# Mutations in a helical minibinder against a DUF4440 domain-containing protein

The binder covered a largely nonpolar stretch of β-strands, together with the loops bordering it, on a DUF4440 domain-containing protein from Gammaproteobacteria. It was a 79-residue minibinder that laid two helices across this surface. All structures and outcomes described here were predicted by a model, and none came from experiment.

Target sequence: MNHPISQQLHALHQAVNSNDAAALQQLYKDDAVLVDKPFISEHRDIHGALHEFKSRYMPEHVVSHGDEVVIEAGDTALVISKLYLNSKQAIDKMGCDYKKAIYVFRKSEGGEWQCAIDNFFGVDLIDYV

Starting binder sequence: GLGERLIQRILDEFIDRLERILRKYARRFKRDRKKGKKKRKKAFKRDQAEMRQEIEQLLDWLERRLDEAEREIARAERQ

The predicted pose of the binder on its target:
Amino acid sequence: MNHPISQQLHALHQAVNSNDAAALQQLYKDDAVLVDKPFISEHRDIHGALHEFKSRYMPEHVVSHGDEVVIEAGDTALVISKLYLNSKQAIDKMGCDYKKAIYVFRKSEGGEWQCAIDNFFGVDLIDYV
Amino acid sequence: GLGERLIQRILDEFIDRLERILRKYARRFKRDRKKGKKKRKKAFKRDQAEMRQEIEQLLDWLERRLDEAEREIARAERQ
């Protein structure tokens, strides 16, 4: 985790796992697009949207990432990574399963990378219930 | 530089196409939600599979385009 984008992605997932509203507000653009099952939506309340989604569909899961590919040009970065979505109880036993996640980051005027598009379940990794 | 501008154009096109896919399926999911419970589940699964296919095809396009761009940049830098 020595690329600035990888640091931001790690912080993003830690904030999701810990329901850290202040961190999420800083890590996402106000107008970020979130892809959530069964919807694809734009949310102004990023923390509320992520909290509701996680509480409803994956209350016992821990989100983590690995093997990021970062493609950066100017103030835009595309991140493709492995996304691990495992139950807290099964993490040590099943830690190989992953899905492809896609993020678009934009560099703010202050120089920080913020997430503008979060397709954190890639191709819709969680079945609709 | 010239290489950075080429990569930027590729990313811009990818992001534009990704956003169009997401908007298309956002509308489909909204219609699916209005269906009766039995039909809604089936429609969601179908639309999810189609969205997955389109995104995977777009990612394949991106990988090929970036490989081509890297070769173009390498050739230009040697000249």

Each variant was made from the best design then available, called the template, and was compared with it. The starting binder was the first template.

## Q8Y

Following Q8Y, the binder was predicted to bind the target less tightly. In the template, Q8 of helix 1 rested against target A73, at the end of a strand, whereas the tyrosine variant could not be placed reliably on the target. A rigid aromatic ring may have been harder to accommodate there than a flexible glutamine. The mutation was not kept.

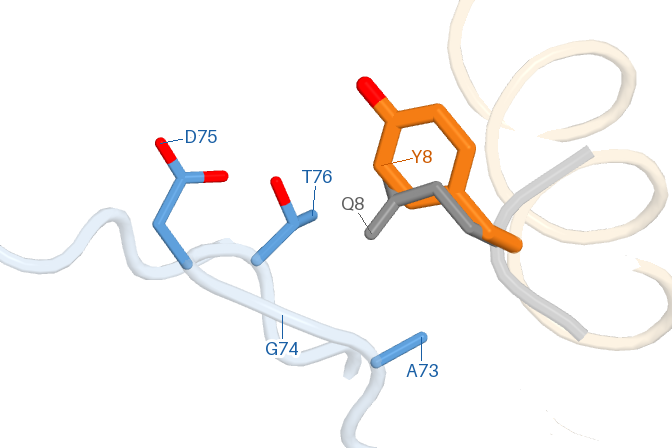
Q8Y beside target A73, G74, D75 and T76, with the old side chain in gray, the new one in orange and target residues in blue. These views use one predicted model apiece and draw its polar contacts as dashes; some don't hold up in repeat predictions, and the text doesn't count them.

## L62Y

After L62Y, the binder was expected to bind far more loosely. L62, in helix 2, had only grazed target I71, L78 and I80, and with tyrosine no dependable binding arrangement emerged. Light contact apparently did not mean that there was room for a larger ring with a polar hydroxyl. The template retained leucine.

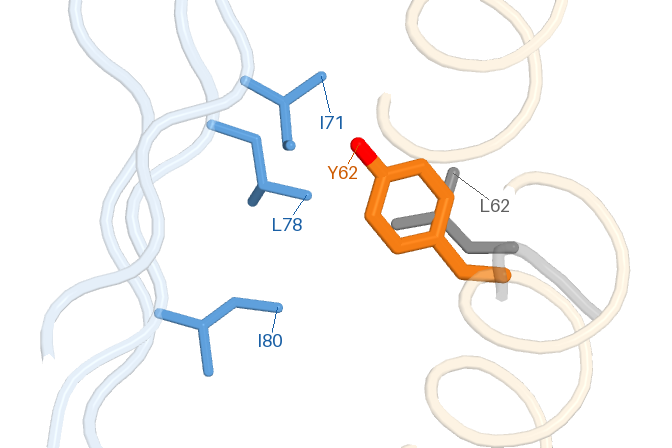
L62Y with target I71, L78 and I80.

## R33E

With R33E, predicted binding was essentially untouched. The arginine, in helix 1, had brushed target F39, and the glutamate lay just as lightly against the P38 and F39 loop. This tolerance of a charge reversal suggested that the position contributed little in this template, which stayed as it was.

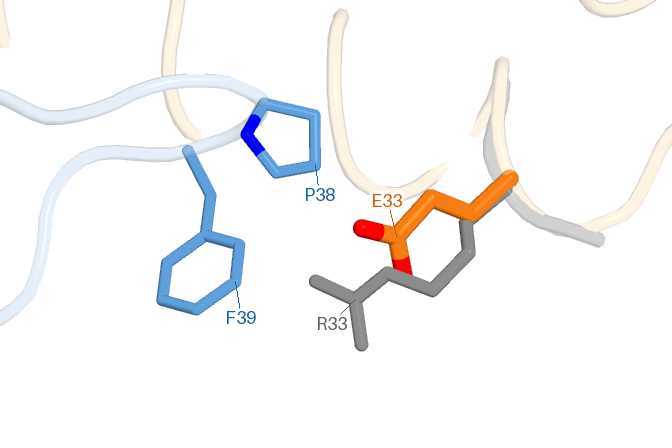
R33E with target P38 and F39.

## L18A

Following L18A, the binder was predicted to hold the target much less tightly. L18 of helix 1 had made only marginal contact with target I102, yet the alanine variant had no well-defined position on the target. That contact alone did not explain so large a loss. The leucine may also have filled space between the binder's helices and supported its neighbours. The mutation was discarded.

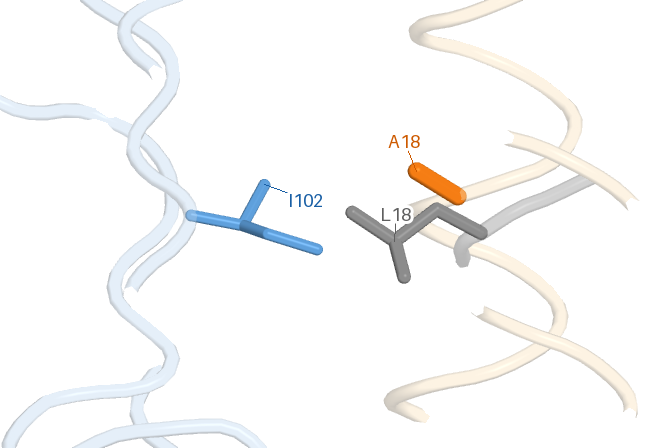
L18A with target I102.

## I55E

After I55E, the modelled binder bound far tighter. The isoleucine, in helix 2, had scarcely reached target I102 and N119, whereas the glutamate formed a hydrogen bond to N119. Elsewhere, binder L11 gained contact with target E72, and binder L22 lost its packing against target V35. A carboxylate can accept a hydrogen bond from an asparagine amide, so the gain plausibly came from giving a polar spot on the strands a suitable partner. This variant became the template.

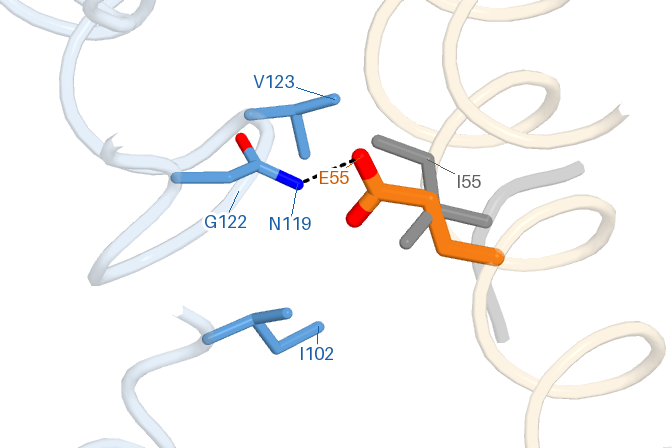
I55E with target I102, N119, G122 and V123.

## E19I

E19I left computed binding about where it had been. Glutamate and isoleucine both lay against target I117 from this helix 1 position. Binder F44 gained contact with target Y128, while binder L11 lost its contact with target E72. The aliphatic part of the glutamate may already have supplied what packing was useful here, and the mutation was not carried forward.

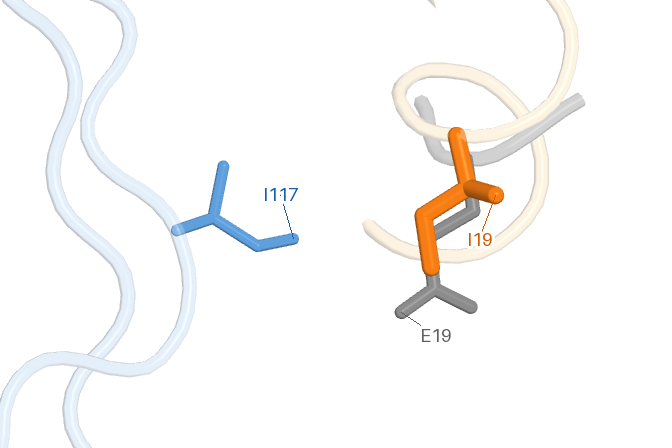
E19I with target I117.

## L22I

Following L22I, the binder was predicted to bind the target more tightly. In the template, L22 of helix 1 only skimmed target V33, V35 and I117, but isoleucine settled against V35, I40 and I117. Binder F29 also gained contact with target K37 and P38, and binder Q48 with K37, while binder R52 lost contact with target V123.

Leucine and isoleucine are the same size, so the benefit probably came from shape: branching closer to the backbone seemed to fit this nonpolar patch better. L22I joined I55E in the template.

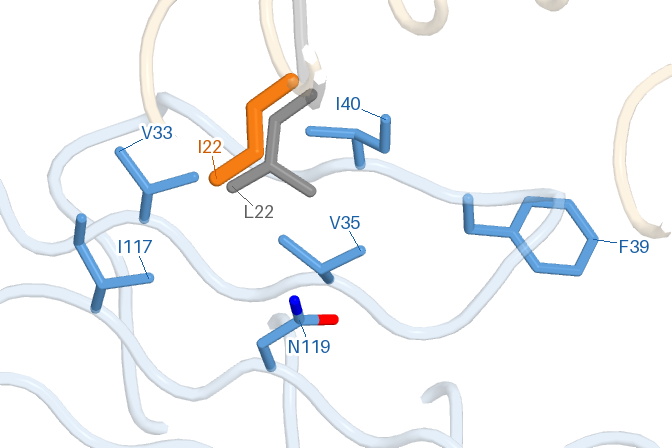
L22I with target V33, V35, F39, I40, I117 and N119.

## L11F/L59H

After L11F/L59H, the binder was expected to bind much more loosely. L11 of helix 1 had sat against target I71 and L78, and L59 of helix 2 against target I80, K100, I102 and F121. The variant gave no trustworthy model of the complex. Phenylalanine may have crowded the first site, or histidine may have been too polar for the second, but the two effects could not be separated. Neither mutation was kept.

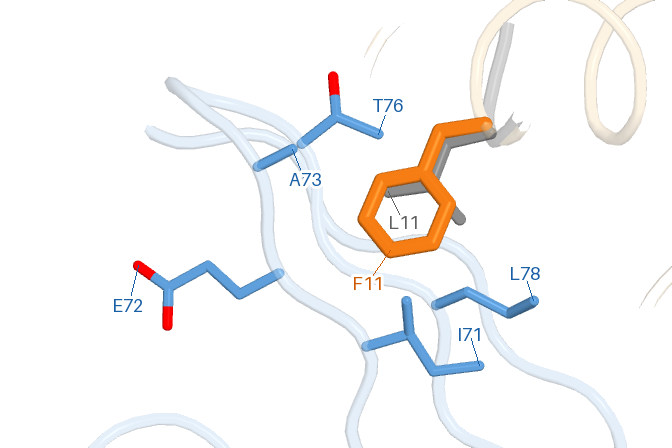
L11F, with the variant laid onto the template's pose, beside target I71, E72, A73, T76 and L78.

## L18V

With L18V, predicted binding was compromised. In this template L18 of helix 1 was in firm contact with target I117, which the shorter valine hardly reached. Together with the earlier alanine variant, this suggested that position 18 needed the reach of leucine as well as a nonpolar side chain. Leucine stayed.

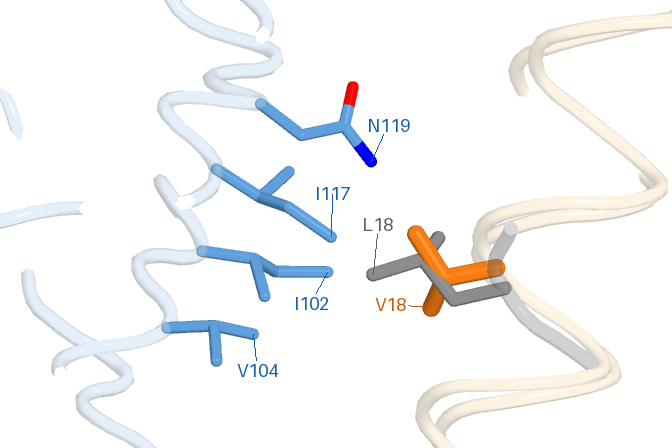
L18V with target I102, V104, I117 and N119.

## I7K

Following I7K, the binder was predicted to bind about as tightly as the template. I7, early in helix 1, had lain at the fringe of target I71, E72 and A73. Lysine leaned on I71 and hydrogen-bonded to the backbone of E72. The cost of ordering and partly desolvating a flexible, charged side chain may have offset these new contacts, and the mutation was not adopted.

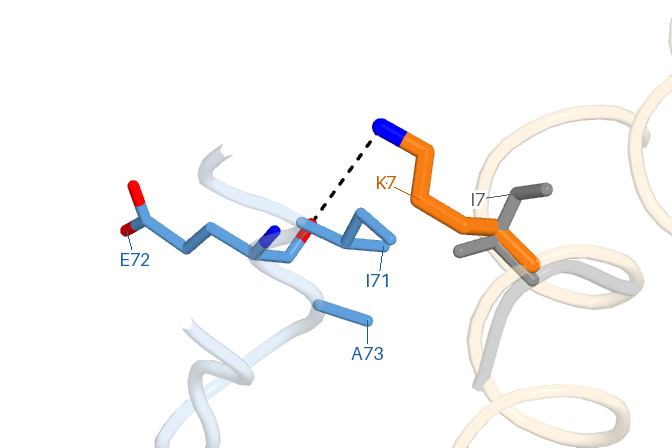
I7K with target I71, E72 and A73.

## L11H

After L11H, the modelled binder bound far more loosely. The helix 1 leucine had covered target I71 and L78, and with histidine in its place the binder could not be positioned with confidence. A flat, polar imidazole was probably a poor match for these aliphatic strand residues. A change at position 11 alone was thus enough to disrupt the predicted complex, and the template was unchanged.

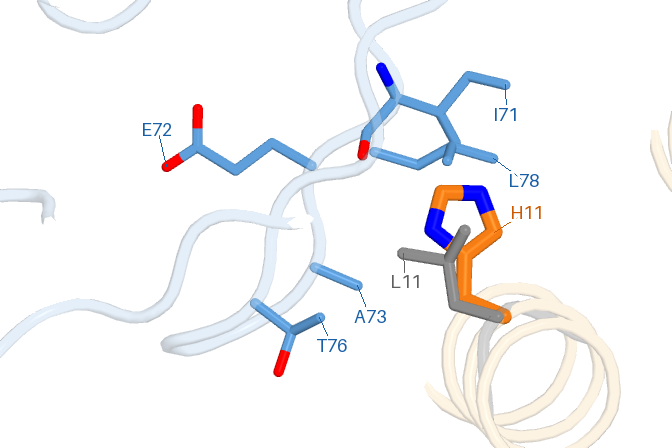
L11H, with the variant laid onto the template's pose, beside target I71, E72, A73, T76 and L78.

## Q8H/L11Y

Q8H/L11Y severely compromised computed binding. On neighbouring turns of helix 1, Q8 had met target A73, and L11 had met target I71 and L78. No reliable arrangement was found for the variant. The loss could not be assigned to either mutation, although it agreed with the earlier variants that put a ring at one of these positions. Both mutations were dropped.

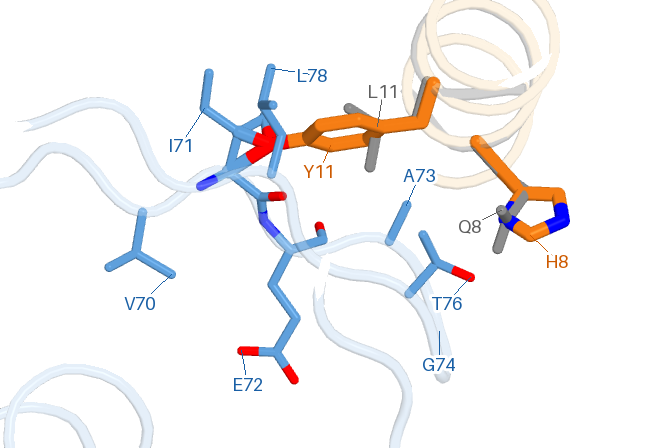
Q8H/L11Y with target V70, I71, E72, A73, G74, T76 and L78.

## E55V

Following E55V, the binder was predicted to bind the target far less tightly. In this template, E55 of helix 2 formed a salt bridge with target K37, hydrogen-bonded to target N119 and lay against target F121. Valine preserved only the F121 contact. Binder F29 and M51 both lost contact with K37, although binder R52 gained contact with F121.

The glutamate may therefore have held the target lysine where other binder residues could pack around it. Isoleucine and valine had now both fared much worse than glutamate here, pointing to a need for its polar interactions. E55 was retained.

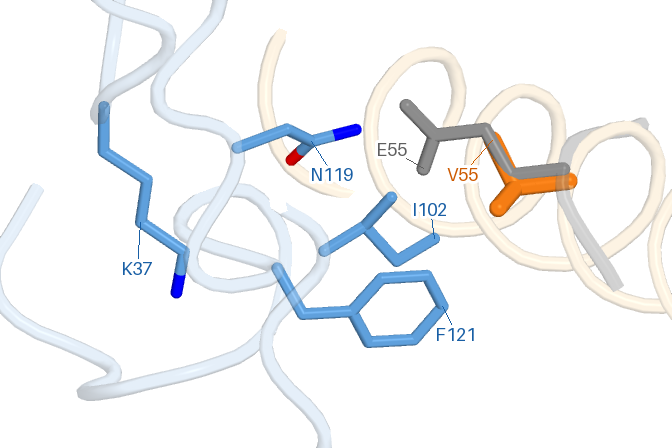
E55V with target K37, I102, N119 and F121.

## F14G/A26F

After F14G/A26F, both in helix 1, the binder was expected to bind more loosely. F14 had spanned target L78 and I102, whereas glycine made no persistent contact. At position 26, phenylalanine met target I40, as alanine had. Binder L62 gained contact with target I71, and binder R52 came near the like charge of target K99. Exchanging a packed ring for helix-destabilizing glycine was a plausible cause, but neither mutation was tested alone. Neither was kept.

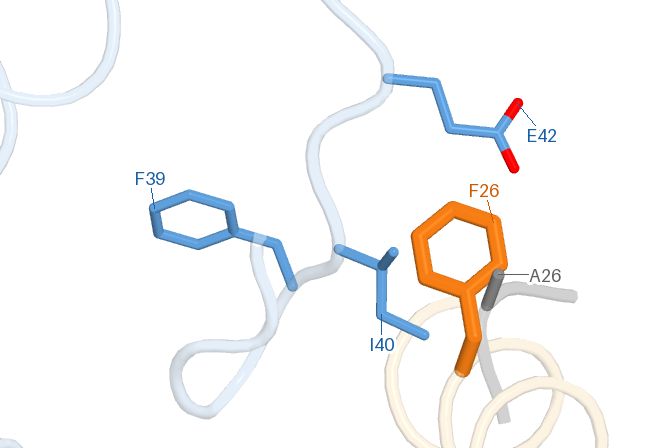
A26F with target F39, I40 and E42.

## F14Y

With F14Y, predicted binding was largely unaffected. The helix 1 phenylalanine had contacted target L78 and I102, while tyrosine packed against L78 only. Keeping an aromatic ring over L78 appeared to suffice, with no evident benefit from the hydroxyl. The template kept phenylalanine.

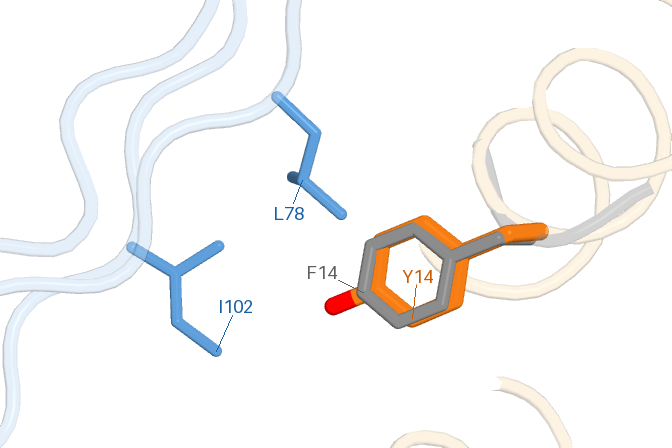
F14Y with target L78 and I102.

## Q8K/Q48A

Following Q8K/Q48A, the binder was predicted to bind the target more tightly. In helix 1, K8 maintained the glutamine's contact with target A73 and extended to T76, despite approaching the positive charge of target R106. In helix 2, A48 still touched target K37, as Q48 had. The flexible lysine may have fitted where rings had not, and alanine may have stabilized its helix, but their contributions were not isolated. Both mutations were carried forward.

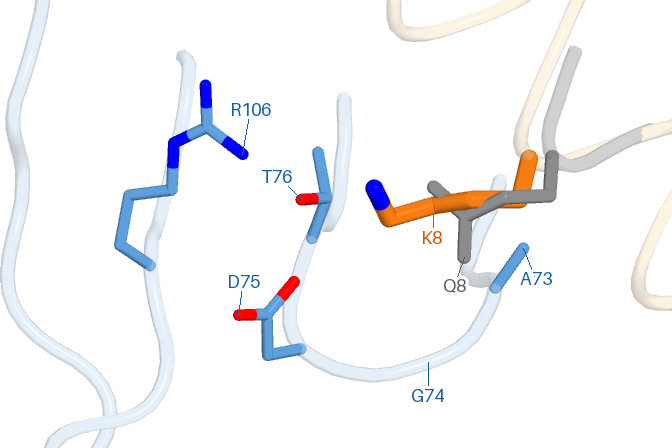
Q8K with target A73, G74, D75, T76 and R106.

## Q8K/L22I/Q48A/I55E and the preferences of the target

The best design overall carried Q8K/L22I/Q48A/I55E. It was predicted to bind far better than the starting binder, and its interface was modelled with confidence.

Final binder sequence: GLGERLIKRILDEFIDRLERIIRKYARRFKRDRKKGKKKRKKAFKRDAAEMRQEEEQLLDWLERRLDEAEREIARAERQ

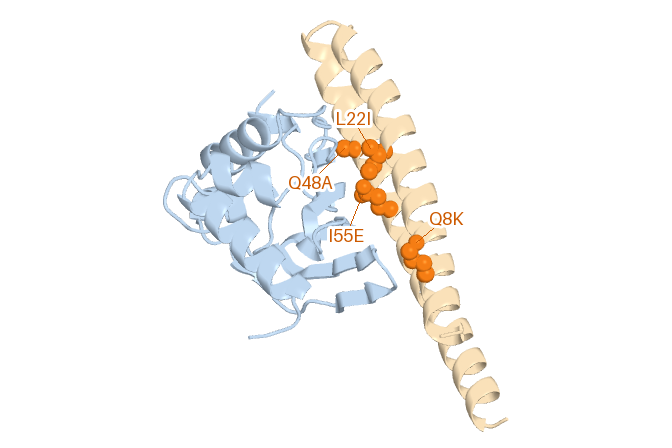
The whole final complex, with the target in pale blue, the binder in pale orange and the side chains that differ from the start as orange spheres.

The predictions favored a closely fitted nonpolar face on helix 1. It comprised leucine at position 11 against target I71 and L78, an aromatic ring at 14 over target L78, leucine at 18 reaching target I117, and isoleucine at 22 against target V35 and I40. On helix 2, the clearest preference was for glutamate at 55, paired with target K37 and N119. Binder L59 lay against target I102 and F121, though its role was never tested alone. Lysine at 8 and alanine at 48 were favored as a pair, while positions 7, 19 and 33 tolerated the mutations tried without gaining from them.

The predictions disfavored variants with rings at binder positions 8, 11 or 62, shorter side chains at 18, or a branched nonpolar residue at 55. Overall, they favored matching the shape of the target's nonpolar strands over adding bulk, and supplying an acidic partner for its K37 and N119.